The target is an acetamidase/formamidase from the Terrabacteria group.

Target sequence: MAGDGQVTLGGSFADARFDFDTLYNLAGPLAVADAAPGDTLRIEILSLEPGDWGWCLILPGMGLLPDDFPEGYVRTFELAGRETVAFAPGVEIPFSPFFGTMGNHPGEPKWALPFPPHRGGGNMDNRHLVAGATLWLPVHVPGASFSVGDAHACQGDGEVCVSALECPMRASLRFTLERRTTPGPSWRSPGALTPSSDTQGYHATSGISDDLMEGARGAVRAMIDWLAEEHGLARPDAYMLCSLAGDLKIHEVVDAGVFNVGMTMPLAVFTNANGNGR

Starting binder: DKEKTLEVELEMDANGNKIKVSIDGKEFEFDFKKHHHHHHHHHHIKYKDPENGMEVELFPFKFFS

Predicted complex (target, then binder):
């Protein structure tokens, strides 16, 4: 498996052995006997506890910037006993655990996969589904057929390098069947929209373009440049930090065909006295 | 008070190769390293909550499609 020999603590990308048929296993399906199409399954996320280690990777041909980072790259992290992820000297990321994949069967195709995300949820990679959050998923088939997995210790909105910090997880979920219809996945967070890591403010960069995707790419490239120049990160590490702690923001989409996309980086991740950038 | 509800505890390794599920204090373990349909034979779990009547079945893997 990926965690069982595909990626090892302290190993490099060249050392990893990937078996994509088994890279991505889920708990479930869980069938709720009384669930019927048109019902809603409510999932209360009661607790989420990451395991002792995790990994993050850049895969060739994937992520937001596949041409800028054409080579594979993997980092592993020891998580046991820590209050933050020690990403690099002077760079620490608060834990914000969640499941990247939570979904009911979407009804069609009969053999639907959780990836890409779909009308029943699936591989949504929604970092906001933290402990204390409630998720509502539509039921499309008898029994709902719920599955969950793909645990992450932290992630930025966008998951821009293709990966979060993948980790083992211990969790408690409460399922409730609701006799009402919802058109798609929705959720409610227990607190602030922005993670607690933004208590010291942000540095942010912009991508302005007549193509929204190019705007997003521009914002991330500018942040990578800033991280490399101001905090001494190697560029693959800067890209990975964007994926783990940064947020893509669509600032506006209505100014005469020109779009403004931002990339934010919370300053609290920089813990060196000399390195908190002005 | 008539809501049908169920709490489930999960423990998963990073890739989901080993998954532990606990319902009402009973633990079930699944190992997905084996390529054969070994898990298929052993793990068809039924549970019904005695207070609210929520009934579930857990199949340890795959056919989420």
């Amino acid at each position: 498996m990926a965690g069982d020999g595909q990626v090892t603590l302290g190993g490099s990308f060249a050392d990893a052995r990937f078996d994509f048929d088994t890279l991505y296993n889920l708990a479930g399906p869980l069938a709720v006997a009384d669930a019927a199409p048109g019902d809603t399954l409510r999932i209360e996320i009661l607790s989420l506890e990451p395991g002792d280690w995790g990994w993050c990777l850049i895969l060739p041909g994937m992520g937001l910037l596949p041409d800028d980072f054409p080579e594979g790259y993997v980092r592993t992290f020891e998580l046991a006993g820590r209050e933050t992820v020690a990403f690099a000297p002077g760079v620490e990321i608060p834990f914000s655990p969640f499941f990247g994949t939570m979904g009911n069967h979407p009804g069609e195709p009969k053999w639907a996969l959780p990836f890409p995300p779909h009308r029943g949820g699936g591989n949504m990679d929604n970092r906001h589904l933290v402990a204390g959050a409630t998720l509502w998923l539509p039921v499309h088939v008898p029994g709902a057929s719920f599955s969950v997995g793909d645990a992450h210790a932290c992630q930025g909105d966008g998951e821009v390098c293709v990966s979060a910090l993948e980790c083992p997880m211990r969790a408690s979920l409460r399922f409730t069947l609701e006799r009402r219809t919802t058109p798609g996945p929705s959720w409610r967070s227990p607190g602030a929209l922005t993670p607690s890591s933004d208590t010291q403010g942000y540095h942010a960069t912009s991508g302005i373009s007549d193509d929204l995707m190019e705007g997003a790419r521009g914002a991330v490239r500018a942040m990578i440049d800033w991280l490399a120049e101001e905090h001494g990160l190697a560029r693959p590490d800067a890209y990975m930090l964007c994926s783990l702690a940064g947020d893509l923001k669509i600032h506006e989409v209505v100014d005469a065909g020109v779009f403004n996309v931002g990339m934010t980086m919370p300053l609290a991740v920089f813990t060196n006295a000399n390195g908190n950038g002005r | 008070d008539k809501e049908k509800t169920l709490e489930v505890e999960l423990e998963m390794d990073a890739n989901g190769n080993k998954i532990k599920v606990s319902i009402d204090g009973k633990e079930f373990e699944f190992d997905f390293k084996k390529h054969h349909h070994h898990h298929h034979h052993h793990h068809h779990i039924k549970y019904k909550d005695p207070e609210n009547g929520m009934e579930v079945e857990l199949f340890p893997f795959k056919f989420f499609s």

Nothing here is measured in a lab: every structure and every effect on binding is a computed prediction.

Q: Should I expect the binder mutations K to Q at position 4, L to S at 6 and K to L at 62 to change predicted binding?

A: Yes, much for the worse, so the starting design remains the current lead. In that design, K4 forms a salt bridge with target D34, and L6 pairs its backbone with target F175. Glutamine lacks the charge and serine favors strands less, which may explain why the variant has no reliable pose.

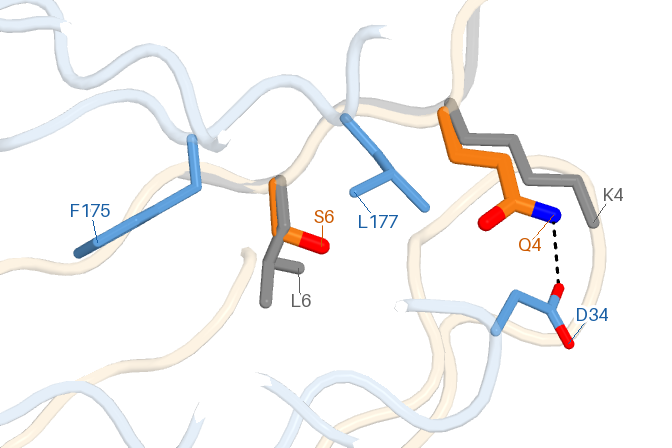
Binder K4Q and L6S near target D34, F175 and L177, with old side chains gray, new ones orange and target residues blue. These views use one predicted model apiece and draw its polar contacts as dashes; some don't hold up in repeat predictions, and the text doesn't count them.

Q: Is predicted binding impaired by V to L at position 8, M to I at 54 and L to F at 58?

A: Yes, severely, and the lead stands. These strand residues normally make hydrophobic contacts: V8 with target F175, M54 with target V32 and F175, and L58 with target L30. The replacements are also hydrophobic, so shape may matter, but without a dependable pose the cause is unclear.

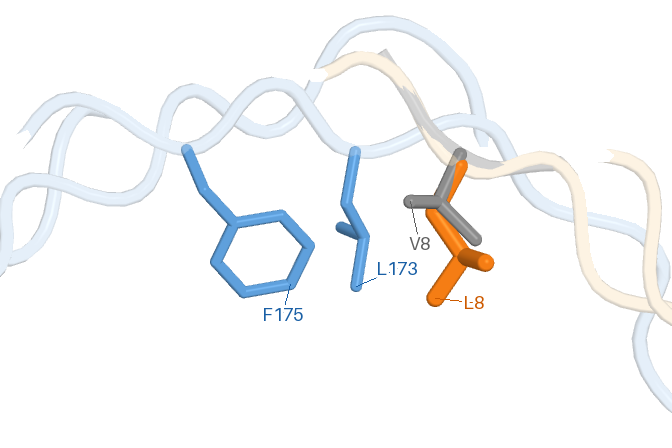
Binder V8L with target L173 and F175.

Q: Would T to R at position 5, L to W at 6 and N to I at 17 alter predicted binding?

A: Yes, it becomes far weaker, and the mutations are dropped. In the lead, T5 hydrogen-bonds to target F175 and T176, and N17 to target N25. Isoleucine cannot make that side-chain bond, and arginine and tryptophan may crowd the paired strands. No convincing complex emerges to show which matters.

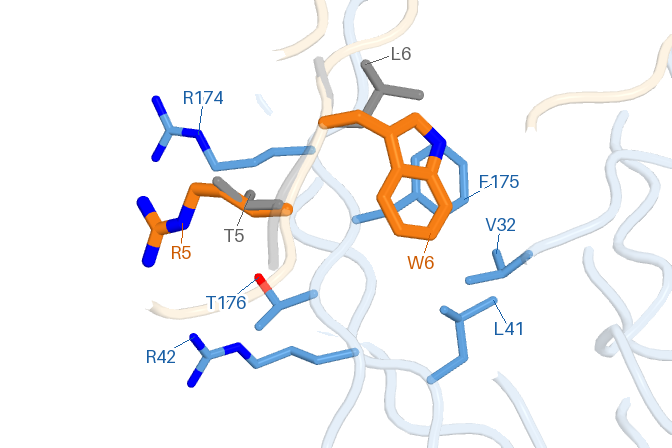
Binder T5R and L6W among target V32, R42, R174, F175 and T176.

Q: What do N to F at position 15, P to Q at 60, F to E at 61 and S to N at 65 do to predicted binding?

A: They enhance it, and this variant becomes the current lead. Loop residue N15 rested against target G3, whereas F15 reaches target Q6, V7, L23 and W55 and keeps the backbone bond to target N25. An aromatic ring plausibly suits this largely hydrophobic patch.

P60 only grazed target G28, but Q60 hydrogen-bonds to its backbone and touches target A27. Position 61 trades a backbone bond with target G28 for contact with target P29, while position 65 stays off the interface. No mutation can be credited alone.

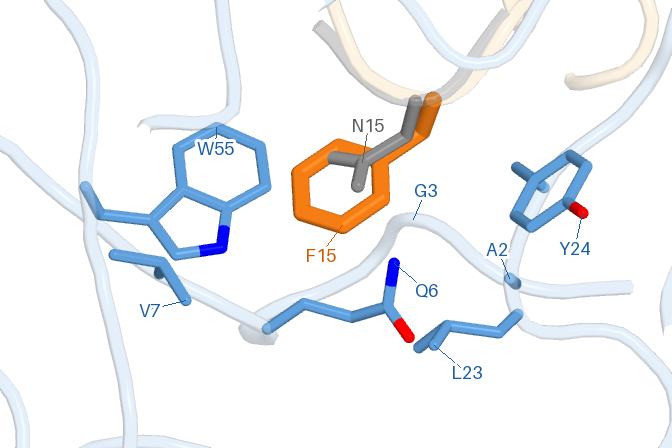
Binder N15F with target G3, Q6, V7, L23 and W55.

Q: How would predicted binding shift with L to I at position 10, N to A at 17 and M to R at 54?

A: It would likely weaken sharply, so the lead is kept. The variant has no trustworthy pose. Alanine removes the group that bonds to target N25, and arginine puts a charge beside hydrophobic target V32 and F175. Isoleucine also reshapes a strand position paired with target A171. Any of these could contribute.

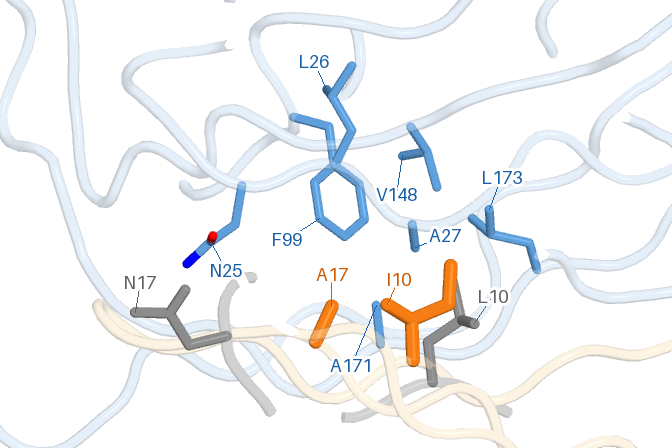
Binder L10I and N17A near target N25, F99, A171 and L173.

Q: Can I make M to I at position 12, E to D at 55, E to P at 57 and E to L at 61 and expect binding to hold?

A: No, predicted binding drops steeply, and the step is discarded. In the lead, M12 fits against target G149, while E55 and E57 pair their backbones with target A33 and A31. Proline lacks the amide hydrogen needed for such pairing, making it a plausible suspect, though no reliable pose is available to check.

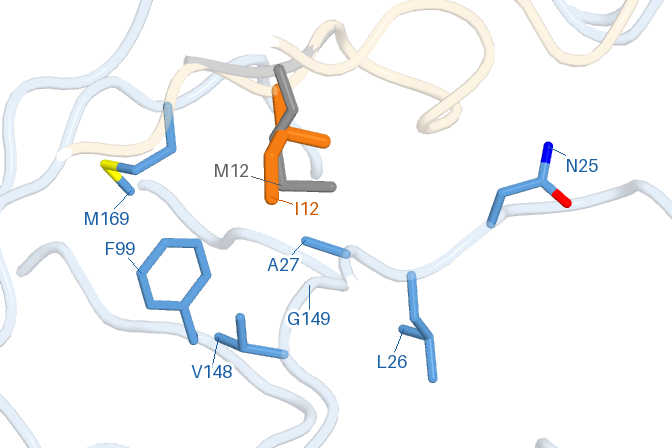
Binder M12I near target A27, F99, G149 and M169.

Q: Should I expect E to S at position 7, V to L at 8 and F to M at 32 to leave binding intact or change it?

A: Predicted binding stays about the same, and the lead is unchanged. S7 gives up the salt bridge to target R174. L8 keeps its backbone pairing and its contact with target F175, and also reaches target L30. M32 touches target N25 as F32 did. Leucine can thus fit at 8, which shifts suspicion in the second step toward positions 54 and 58.

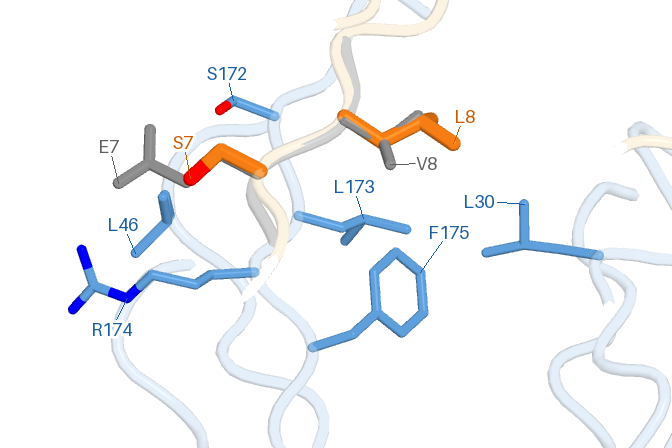
Binder E7S and V8L with target L30, L46, L173, R174 and F175.

Q: Is predicted binding impaired by E to P at position 9, M to K at 12, E to K at 57 and F to Y at 63?

A: Yes, heavily; no credible complex forms and the lead stays. Proline may disrupt the strand running beside target A171 and S172. Lysine brings a charge into the mostly nonpolar site of M12 at target G149. The changes at 57, paired with target A31, and 63, against target L26 and P114, cannot be judged separately.

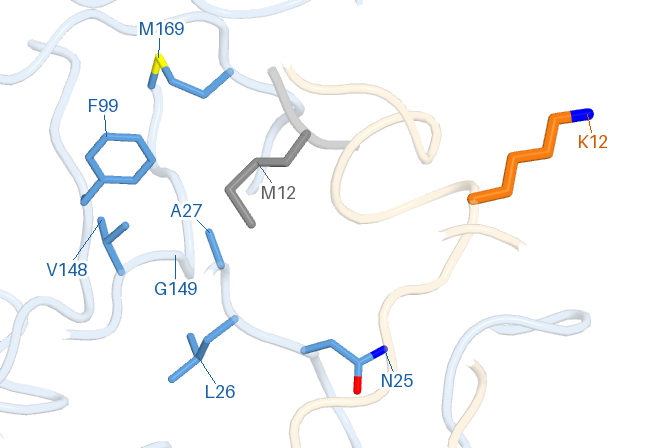
Binder M12K, laid onto the earlier design's pose, near target A27, F99, G149 and M169.

Q: Would V to R at position 8, F to V at 15, N to L at 17 and E to L at 55 alter predicted binding?

A: Yes, it becomes much weaker, and none is retained. With no settled pose, the reasons are inferred. Arginine is charged where V8 meets target F175, valine covers less of the patch around target W55, and leucine cannot replace N17's hydrogen bond. Position 55 also changes where it pairs with target A33.

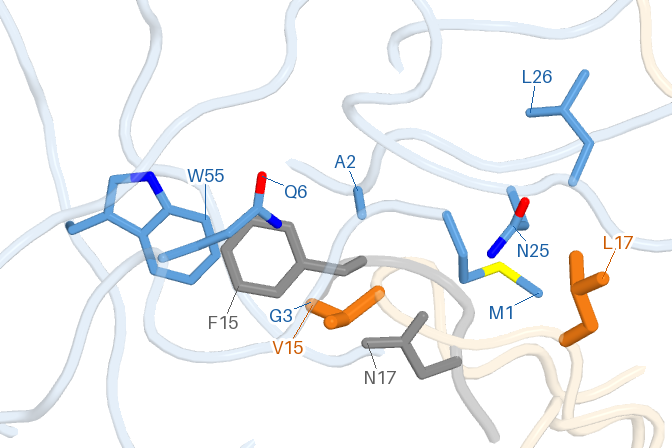
Binder F15V and N17L, laid onto the earlier design's pose, near target G3, Q6, N25 and W55.

Q: What do E to H at position 3, E to N at 7 and I to V at 19 do to predicted binding?

A: They impair it, so the lead stands. H3 and N7 lose the salt bridges to target R42 and R174, while V19 preserves contact with target A27. Since the R174 bridge was lost earlier without evident cost, position 3 is the likelier cause, although the binder's G16 and Q60 also lose hydrogen bonds.

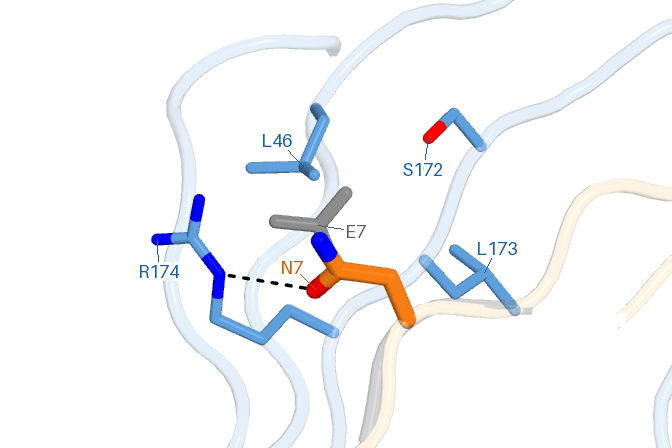
Binder E7N with target L46, S172, L173 and R174.

Q: How would predicted binding shift with E to Q at position 3, D to N at 13, K to H at 33 and E to L at 57?

A: It would likely weaken, and the step is set aside. Q3 makes only a hydrogen bond to target R42, again suggesting that the negative charge helps. However, H33 also loses contact with target D4, and the binder's E11 loses a salt bridge to target R170. N13 remains marginal, and L57 keeps its backbone pairing.

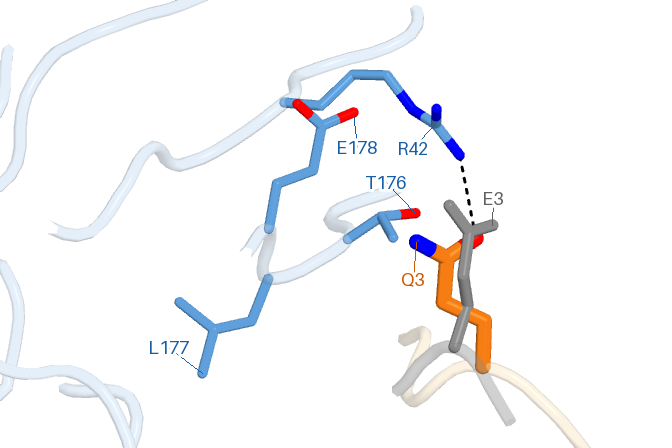
Binder E3Q with target R42, T176, L177 and E178.

Q: Can I make E to L at position 7, F to I at 15, F to V at 32 and L to A at 58 and expect binding to hold?

A: No, predicted binding falls greatly, and the lead is kept. L7, V32 and A58 only brush target R174, N25 and L30, respectively. I15 still meets target L23 and W55, but loses Q6 and V7. Thinner packing at several sites probably adds up.

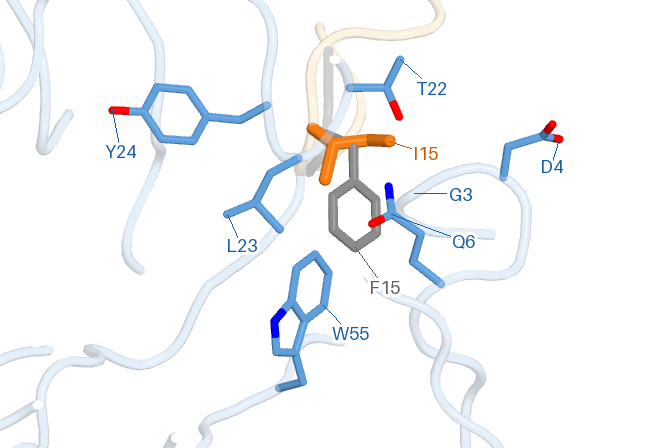
Binder F15I with target G3, Q6, L23, Y24 and W55.

Q: Should I expect E to K at position 9, E to W at 11 and F to Y at 63 to change predicted binding?

A: Yes, for the better, and this becomes the current lead. W11 lies against target R170 without the former salt bridge; an aromatic ring can pair well with arginine. The binder's A14 and F15 gain contact with target W53. Yet K9 only skims the target, as E9 did, Y63 loses hold of target L26 and P114, and the binder's E7 loses target R174. The contacts explain the gain only partly.

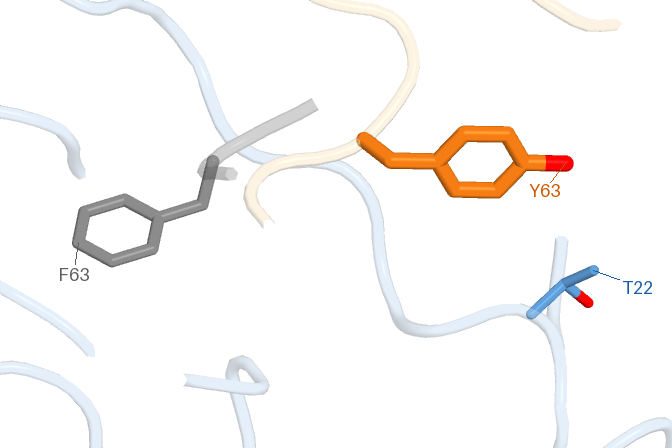
Binder F63Y near target T22, with the old binder laid onto the new pose.

Q: Is predicted binding impaired by A to Q at position 14, H to V at 41 and D to N at 49?

A: No, it is essentially preserved, and the lead stays. Loop residue Q14 keeps the contacts with target W53, C167 and P168 and adds hydrogen bonds to target W53 and W55, perhaps offset by the cost of shedding water. Positions 41 and 49 remain off the interface.

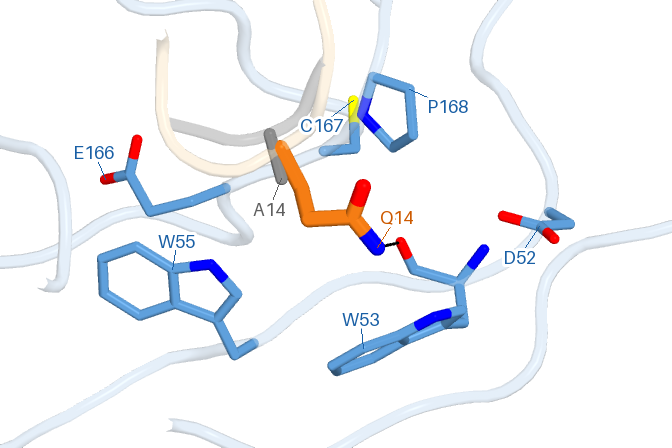
Binder A14Q with target W53, W55, C167 and P168.

The best design carries N15F, P60Q, F61E, S65N, E9K, E11W and F63Y. It is predicted to bind far better than the start, with a confidently modelled interface.

Final binder: DKEKTLEVKLWMDAFGNKIKVSIDGKEFEFDFKKHHHHHHHHHHIKYKDPENGMEVELFQEKYFN

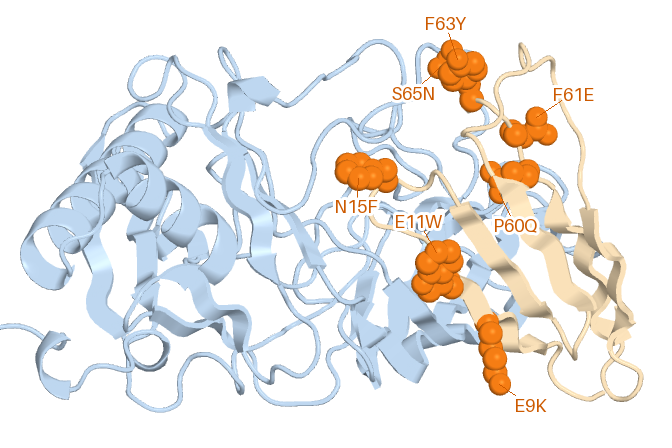
The final complex, with the target pale blue, the binder pale orange and side chains that differ from the start as orange spheres.

The predictions favor a binder with two paired stretches: residues 4–12 along target M169–L177, and residues 55–61 along target G28–A33. They favor keeping hydrophobic side chains at binder positions 8, 10, 12, 54, 56 and 58, facing target residues such as L30, V32, F99 and F175.

The improved designs also offer F15 to the patch around target V7 and W55, Q60 to the target backbone and, in the best, W11 to target R170. A negative charge at 3 for target R42 looks useful, whereas the bridge to target R174 appears dispensable. Variants fare poorly when they put proline in the paired strands, add charge at hydrophobic positions, shrink F15 or L58, or replace L6 or N17. Because mutations always came in groups, each of these preferences remains an inference.